Student: How does an antibody grip a surface where greasy side chains lie among lysines and acids? My target is an ABM domain-containing protein from Planctomycetota, possibly just one domain of it.

Target: MSVLSVFHIEVHPEQEKAFVADVLATFPIAQKQKGLKGAKAYVPVGEKYKYLLITEWESEKDIKNWMENPDHKKVIAKAGKYVKDHCIKRYSPK

Starting Fv: VH: EVQLVESGGGVVQPGRSLRLSCAASGFTFSSFAMHWVRQAPGRGLEWVAVIYPDPSDKHYVDSVKGRFTISRDNSKNTLYLQMNSLRAEDTAVYFCASPNEENRLHFAYWGQGTLVTVSS VL: DIQMTQSPSSLSASVGDRVTITCRASQSIDGFLNWYQQKPGKAPNLLIFAAEVLQSGVPSRFSGSGSGTEFTLTISSLQPEDFAAYYCLQLGRKRGTFGQGTRLEIK

Modelled complex:
Amino acid sequence: MSVLSVFHIEVHPEQEKAFVADVLATFPIAQKQKGLKGAKAYVPVGEKYKYLLITEWESEKDIKNWMENPDHKKVIAKAGKYVKDHCIKRYSPK
Amino acid sequence: EVQLVESGGGVVQPGRSLRLSCAASGFTFSSFAMHWVRQAPGRGLEWVAVIYPDPSDKHYVDSVKGRFTISRDNSKNTLYLQMNSLRAEDTAVYFCASPNEENRLHFAYWGQGTLVTVSS
Amino acid sequence: DIQMTQSPSSLSASVGDRVTITCRASQSIDGFLNWYQQKPGKAPNLLIFAAEVLQSGVPSRFSGSGSGTEFTLTISSLQPEDFAAYYCLQLGRKRGTFGQGTRLEIK
Repeated sequence: MSVLSVFHIEVHPEQEKAFVADVLATFPIAQKQKGLKGAKAYVPVGEKYKYLLITEWESEKDIKNWMENPDHKKVIAKAGKYVKDHCIKRYSPK
Repeated sequence: EVQLVESGGGVVQPGRSLRLSCAASGFTFSSFAMHWVRQAPGRGLEWVAVIYPDPSDKHYVDSVKGRFTISRDNSKNTLYLQMNSLRAEDTAVYFCASPNEENRLHFAYWGQGTLVTVSS
Repeated sequence: DIQMTQSPSSLSASVGDRVTITCRASQSIDGFLNWYQQKPGKAPNLLIFAAEVLQSGVPSRFSGSGSGTEFTLTISSLQPEDFAAYYCLQLGRKRGTFGQGTRLEIK
């Protein structure tokens, strides 16, 4: 079953440039991940320092494999420097 | 060397108030969120409140909303917790805690704690 | 709100044993999980952040693993000084949530 993963991310204002640089460096790696069907990034209208990252996957197993991927874990190890808040929700097709 | 030193704990009757202070040194206090964490005797840790570098940006655990006010004075490197309408269940050791430059989603620094006892 | 469920609530082990403590989140937190140690009468100490990164000065017998909703803290060879309480923490912008704690007793 395909799975949609929705990340709401808020960053510390003084760390935003570093966050964006890391996201840009990481995006090509994620694009090569087995089972990724699509990835989109959005910002809220009229709000600063918040990001919505949406990824679609062929299965929950593929998301789990991505979360356990060493390149993803390196991002998580650094992310606490710039992430102020995070919220992750998963969605399945009806 | 980073130090966080709490003060202001004591024994008070229910319904009374206390103000806790946390004096910070050895890091750029004004750049980091500051937190209060409490621990009732013989119990686990409970997060209480956070205040961000912008002092108007603050949040509380539900059980203390409307009774506790977190504040900071960045010019004095001091964090405060004003505790009003104290209840017996507020009895705890209160710690202040801070992240560091490496990660802002953890507590690398802790004070020694100050005891607040609310009893008749 | 995210709930953190920690198990076991207590355990006894011998020096040299391998010990594993588990923490479960009610929804995915990716790898944004901390582990703390607290000795009696003392403040907690950070052991591990970002699920797997060892804090400076923490002995290498401590390790963390997991992602999503399930996380483990492992002590590969238990030492007498490891007698303590252990807590996981998930921290967000508006709230932090500790696990209930695990009391580790040395036989």

Tutor: It has to cover the nonpolar parts without stranding charges, across both helices and strands. The structures and binding effects we discuss are plausible, but they are computed, not measured. Numbering is sequential along each chain, and residues without VH or VL belong to the target.

Student: What does VL Glu52→Phe do?

Tutor: It is predicted to improve binding, and becomes the parent sequence. This CDR-L2 glutamate pairs with Lys73 but sits near the like-charged Glu68. Phenylalanine lies against Lys73, Ile76 and Ala77, and that nonpolar cover probably outweighs the lost salt bridge.

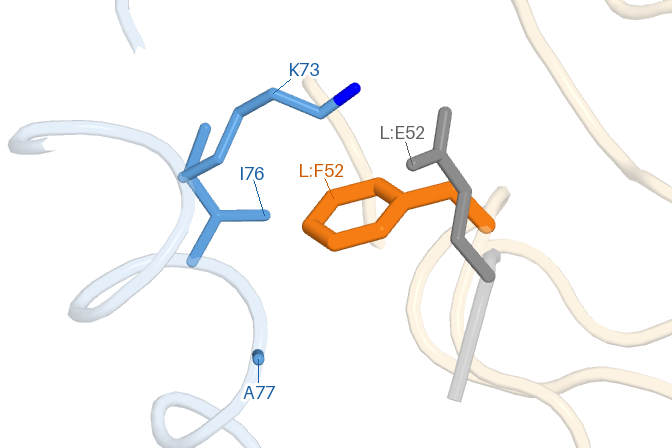
VL Glu52→Phe beside Lys73, Ile76 and Ala77, with the old side chain gray, the new one orange and target residues blue. The close-ups each come from a single predicted structure, whose polar contacts are dashed; some don't hold up in repeat predictions, and the text doesn't count them.

Student: And VH Glu102→Asn + Asn103→Leu + Arg104→Lys?

Tutor: That is predicted to be severely damaging, with no reliable binding mode. In the parent's CDR-H3, VH Glu102 grazes Lys81, VH Asn103 rests on Gly80, and VH Arg104 pairs with Glu14 while bonding backbone to backbone with Gly80. Lysine keeps the charge but may not match arginine's reach, though any of the three could be responsible.

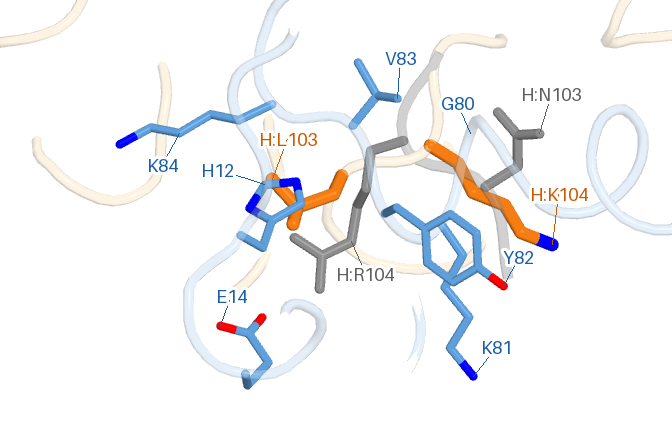
VH Arg104→Lys + Asn103→Leu, overlaid on the parent's pose near Glu14, Gly80 and Lys81.

Student: What about VL Phe52→Met?

Tutor: It underperforms badly in silico, and its placement becomes uncertain. A flexible methionine presumably offers neither the ring's broad cover of Ile76 and Ala77 nor glutamate's attraction to Lys73.

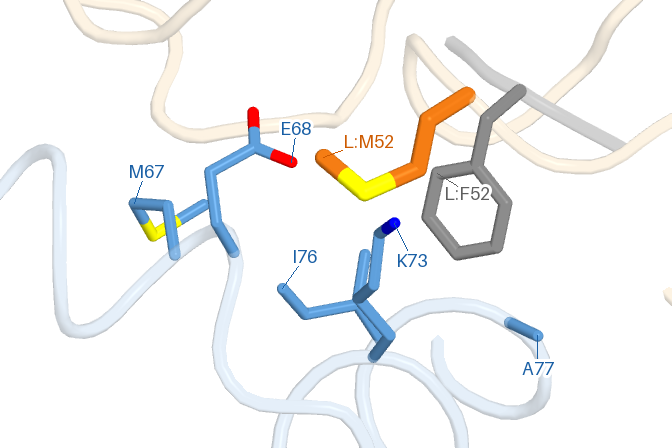
VL Phe52→Met near Lys73, Ile76 and Ala77.

Student: How does VH Pro53→Thr + VL Phe52→Glu + VL Arg93→Lys fare?

Tutor: It outperforms in silico and is the new parent. In CDR-L3, VL Lys93 keeps arginine's contacts with Lys84 and Asp85, adding a salt bridge to Glu10 and backbone hydrogen bonds to Lys84 and Asp85. VL Glu52 pairs with Lys73 again, and VH Asp57 recovers a salt bridge to Lys84. Neither residue at VH 53 steadily touches the target. The lysine's fit to the strand is an appealing explanation, but it isn't isolated.

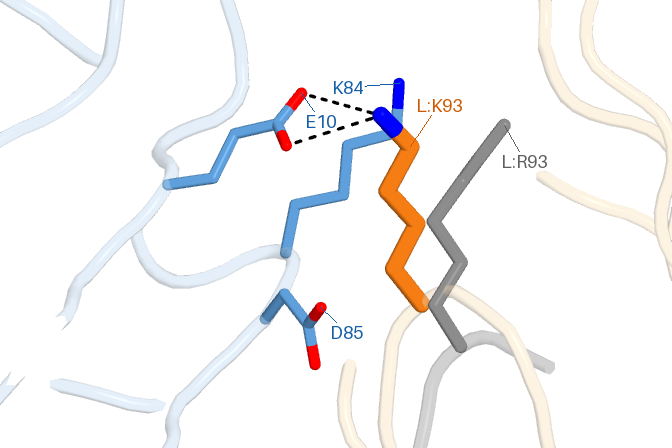
VL Arg93→Lys with Glu10, Lys84 and Asp85.

Student: Suppose we take VH Glu102→Asp + VL Asp30→Arg.

Tutor: Expect it to hurt greatly; no dependable complex emerges. VL Asp30, in CDR-L1, touches Met67 and Ile76 and hydrogen-bonds to His72. A long cation may suit that partly greasy spot poorly, although shortening VH Glu102 near Lys81 could contribute.

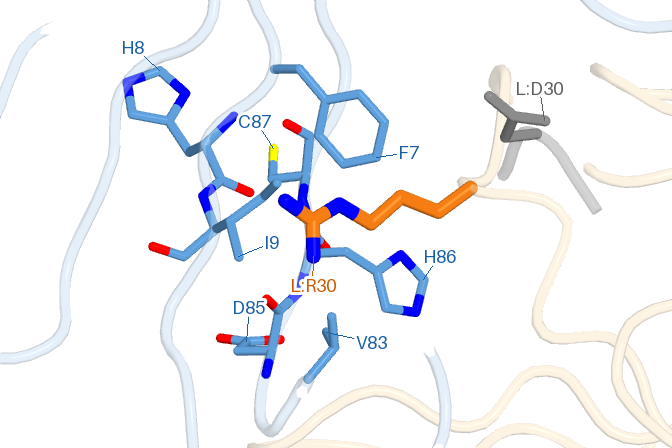
VL Asp30→Arg, superimposed on the parent's pose near Phe7, Asp85 and His86.

Student: VH Asp57→Asn + VL Ile29→Asn?

Tutor: Predicted binding is sharply impaired, and the docking is unresolved. One substitution removes the CDR-H2 charge facing Lys84. The other makes a residue that leans on His86 polar, perhaps unsettling CDR-L1.

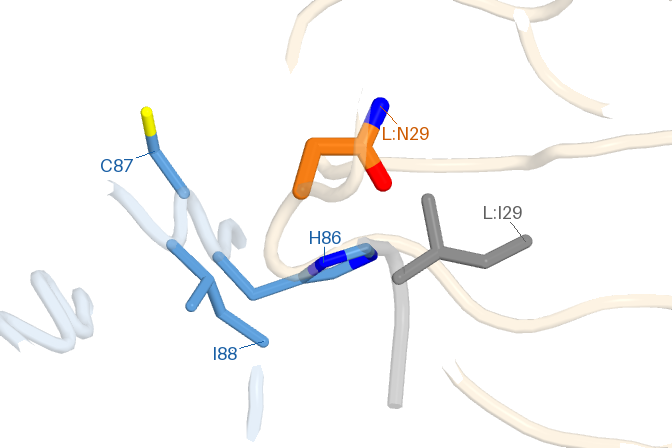
VL Ile29→Asn, placed on the parent's pose beside His86, Cys87 and Ile88.

Student: What happens with VH Arg104→Tyr + VL Glu52→Phe + VL Lys93→Arg?

Tutor: The mutant underperforms by a wide margin in silico. VH Tyr104 keeps the Gly80 backbone bond and touches His12 and Lys81, but cannot form the Glu14 salt bridge. VL Arg93 loses Glu10, and VL Phe52 trades its predecessor's charge pair for helix packing. Since that phenylalanine is favorable alone, I suspect the lost pairings with the two glutamates.

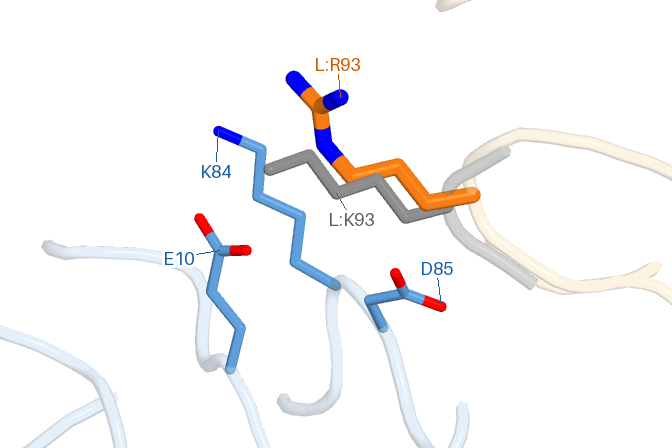
VL Lys93→Arg next to Glu10, Lys84 and Asp85.

Student: And VH Asp57→Gln + VL Ser28→Asp + VL Phe32→Tyr?

Tutor: It is predicted to be very damaging. VH Gln57 reduces the Lys84 salt bridge to a hydrogen bond. In CDR-L1, VL Tyr32 keeps Ile76, Ala79 and His86 but loses Phe7. VL Asp28 stays on Ile88 and gains a salt bridge to Arg90, which apparently cannot compensate.

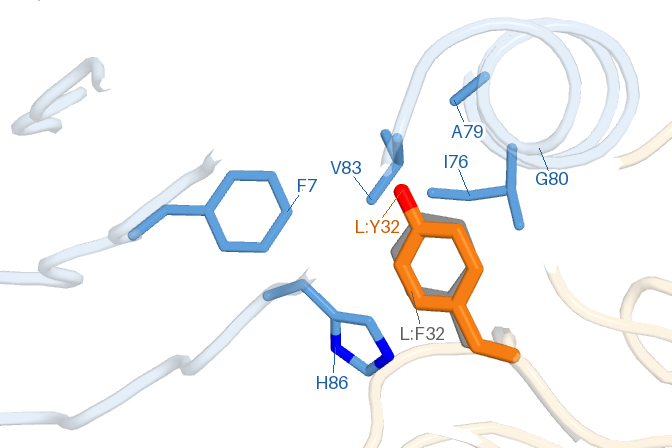
VL Phe32→Tyr among Phe7, Ile76, Ala79 and His86.

Student: How about VL Asp30→Thr + Ala50→Trp?

Tutor: This is expected to hurt heavily, leaving no convincing pose. VL Ala50, in CDR-L2, sits against Ile76 and Ala77, where tryptophan may not fit. Threonine might also miss the His72 hydrogen bond.

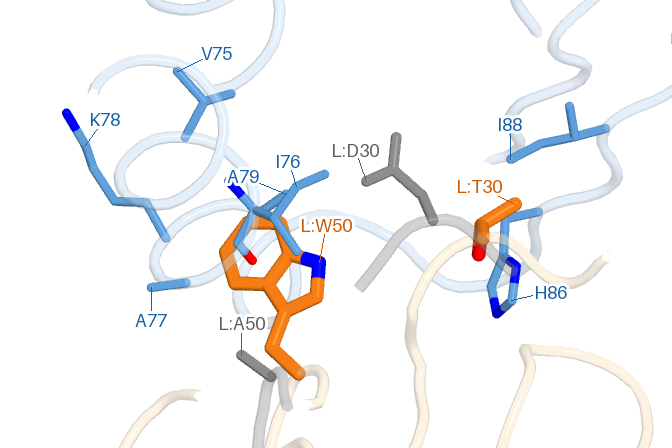
VL Asp30→Thr + Ala50→Trp, overlaid on the parent's pose near Ile76, Ala77 and Ile88.

Student: VH Asp57→Phe + VL Glu52→Asp?

Tutor: It is predicted to impair binding drastically, and the model finds no trustworthy arrangement. Both lysine pairings are at stake: phenylalanine cannot balance Lys84, and the shorter acid may fall short of Lys73.

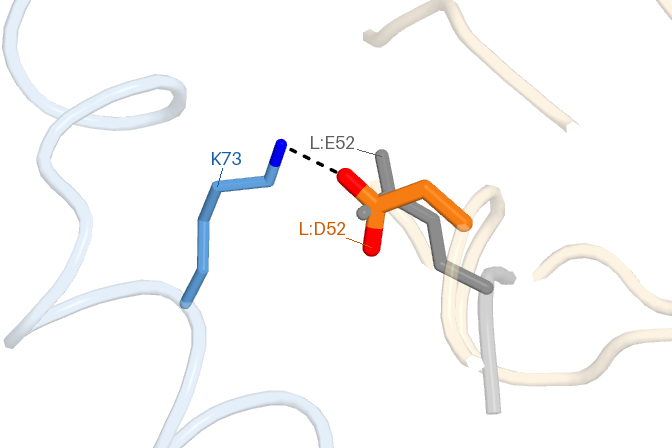
VL Glu52→Asp beside Lys73.

Student: What does VH Leu105→Tyr do?

Tutor: By itself it is predicted to be highly damaging, with no settled pose. This CDR-H3 leucine nestles against Gly80 and Val83. Glycine lets a partner approach closely, so a longer, rigid ring probably crowds the helix.

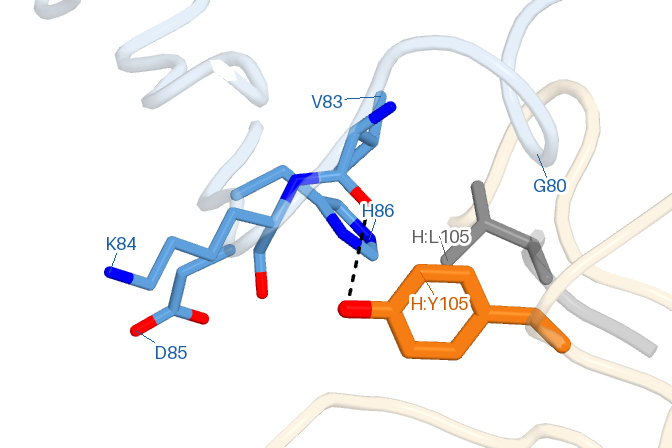
VH Leu105→Tyr near Gly80 and Val83.

Student: And VL Phe49→Leu?

Tutor: It is predicted to be tolerated, with little change, so the parent stays. This framework phenylalanine only brushes Ala77, and leucine makes no lasting contact, so there seems little to lose.

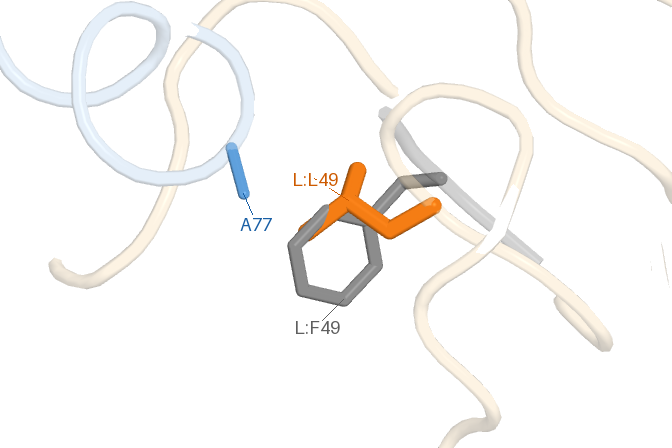
VL Phe49→Leu near Ala77.

Student: What of VL Phe32→His + Ala50→Leu?

Tutor: It underperforms severely in silico and cannot be placed reliably. VL Phe32 contacts Phe7, Ile76, Ala79 and His86, a largely nonpolar patch that histidine may cover poorly. Leucine adds bulk where VL Ala50 already meets the helix. Either could be the cause.

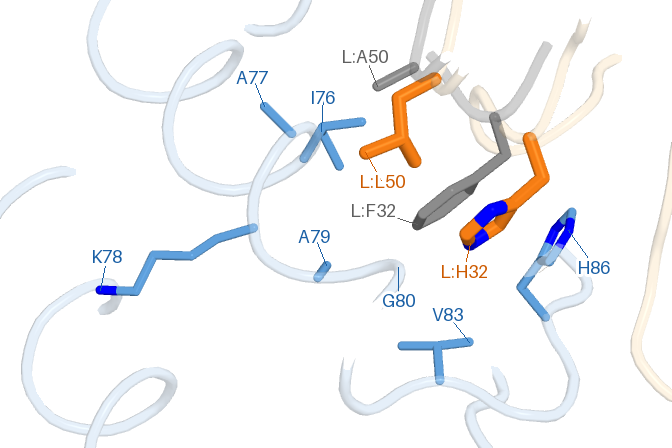
VL Phe32→His + Ala50→Leu, set on the parent's pose near Ile76, Ala77, Ala79 and His86.

Student: VL Asp30→Tyr + Phe32→Trp?

Tutor: The pair is predicted to be advantageous and is carried forward. VL Tyr30 keeps aspartate's contacts, including the His72 hydrogen bond, and extends to Phe7 and Ile88. VL Trp32 adds Gly80, Val83 and a hydrogen bond to the Ile76 backbone. Together they probably bury more nonpolar surface.

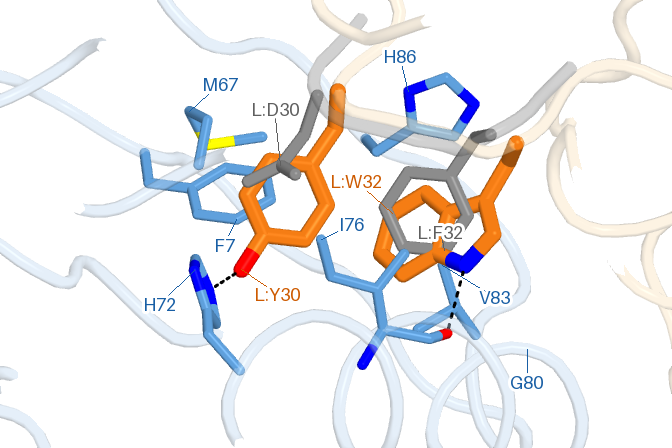
VL Asp30→Tyr + Phe32→Trp among Phe7, Met67, His72, Ile76 and Val83.

Student: How does VH Asn103→Ser + VL Gly31→Asp do?

Tutor: It is expected to hurt a great deal, and the pose becomes doubtful. Serine may lose asparagine's contact with Gly80, while aspartate puts a charge where VL Gly31 skims the greasy Ile76. Their effects can't be separated.

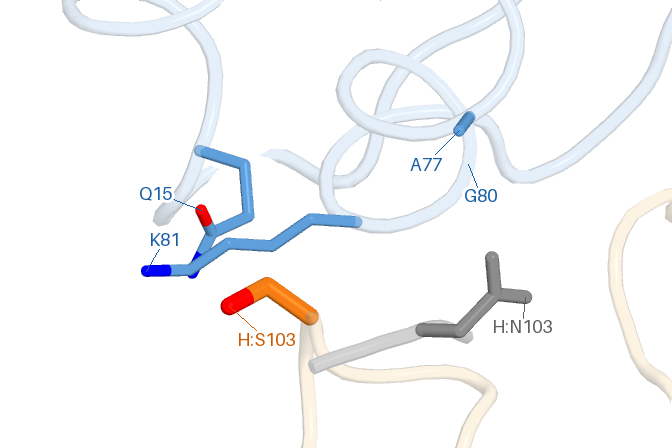
VH Asn103→Ser, superimposed on the parent's pose near Gly80 and Lys81.

Student: And VL Tyr30→Ile?

Tutor: That is predicted to impair binding. Isoleucine holds Phe7 and Ile88 but loses Met67, Ile76 and His72, hydrogen bond included. Greasiness alone seems insufficient; tyrosine spans strand and helix and also supplies a polar group.

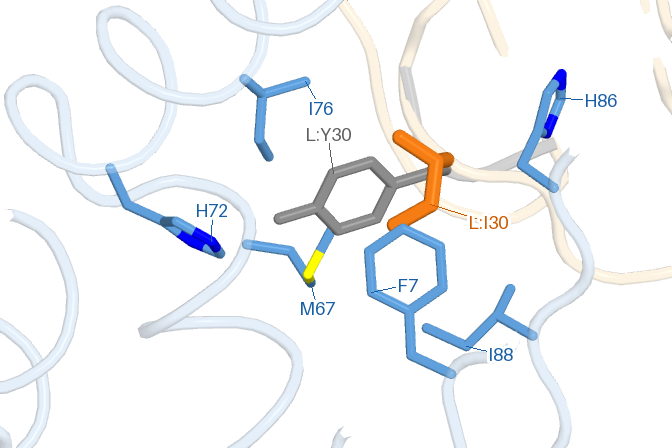
VL Tyr30→Ile with Phe7, Met67, His72, Ile76 and Ile88.

Student: What about VL Trp32→Phe + Glu52→Phe?

Tutor: It outperforms the parent in silico and replaces it. VL Phe32 keeps Ala79, Gly80, Val83 and His86 but releases Phe7 and Ile76, both still covered by VL Tyr30. VL Phe52 exchanges the salt bridge for packing along Lys73, Ile76 and Ala77. That echoes the first mutant, though neither substitution is isolated here.

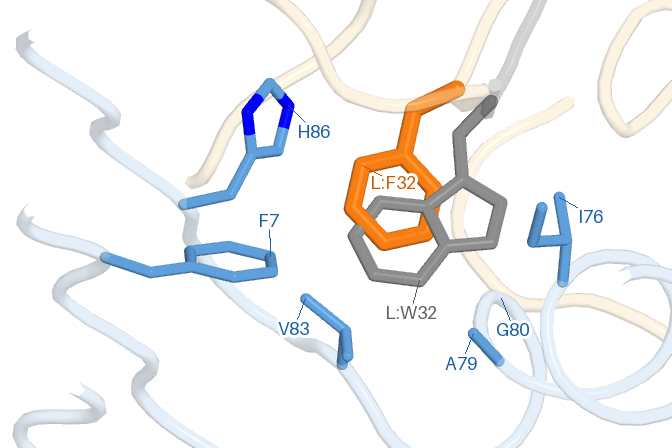
VL Trp32→Phe near Ala79, Gly80, Val83 and His86.

Student: Which design comes out best overall?

Tutor: This last one, predicted to be far better than the start, with a confidently modelled interface. It carries VH Pro53→Thr + VL Asp30→Tyr + VL Glu52→Phe + VL Arg93→Lys.

Final Fv: VH: EVQLVESGGGVVQPGRSLRLSCAASGFTFSSFAMHWVRQAPGRGLEWVAVIYTDPSDKHYVDSVKGRFTISRDNSKNTLYLQMNSLRAEDTAVYFCASPNEENRLHFAYWGQGTLVTVSS VL: DIQMTQSPSSLSASVGDRVTITCRASQSIYGFLNWYQQKPGKAPNLLIFAAFVLQSGVPSRFSGSGSGTEFTLTISSLQPEDFAAYYCLQLGKKRGTFGQGTRLEIK

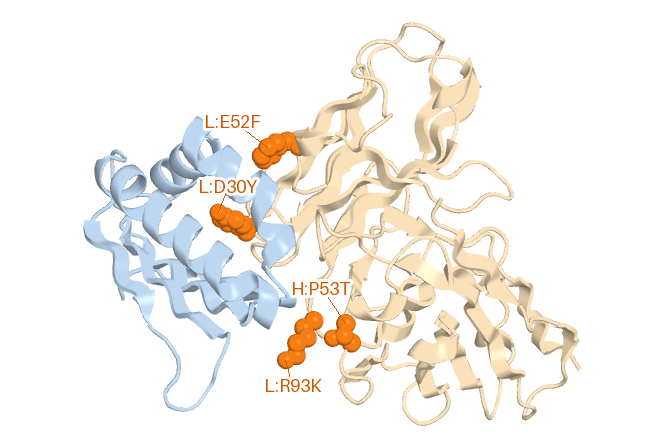
The whole final complex, target pale blue and binder pale orange, with side chains that differ from the start as orange spheres.

Student: So what does this target want?

Tutor: The predictions favor aromatic cover bordered by matched charges. The rings are VL Tyr30, spanning Phe7, Met67, Ile76 and Ile88 while bonding to His72; VL Phe32 over Ala79, Val83 and His86; and VL Phe52 along Lys73, Ile76 and Ala77. The charges are VH Arg104 for Glu14, VL Lys93 for Glu10 and VH Asp57 for Lys84. VH Leu105 fits against Gly80 and Val83, while VL 49 has some latitude.

Single substitutions argue against tyrosine at VH 105, methionine at VL 52 and isoleucine at VL 30. More tentatively, since the evidence comes from combinations, the predictions disfavor enlarging VL Ala50, making VL 29 or 32 more polar, charging VL 31, and neutralizing VH 57 or 104.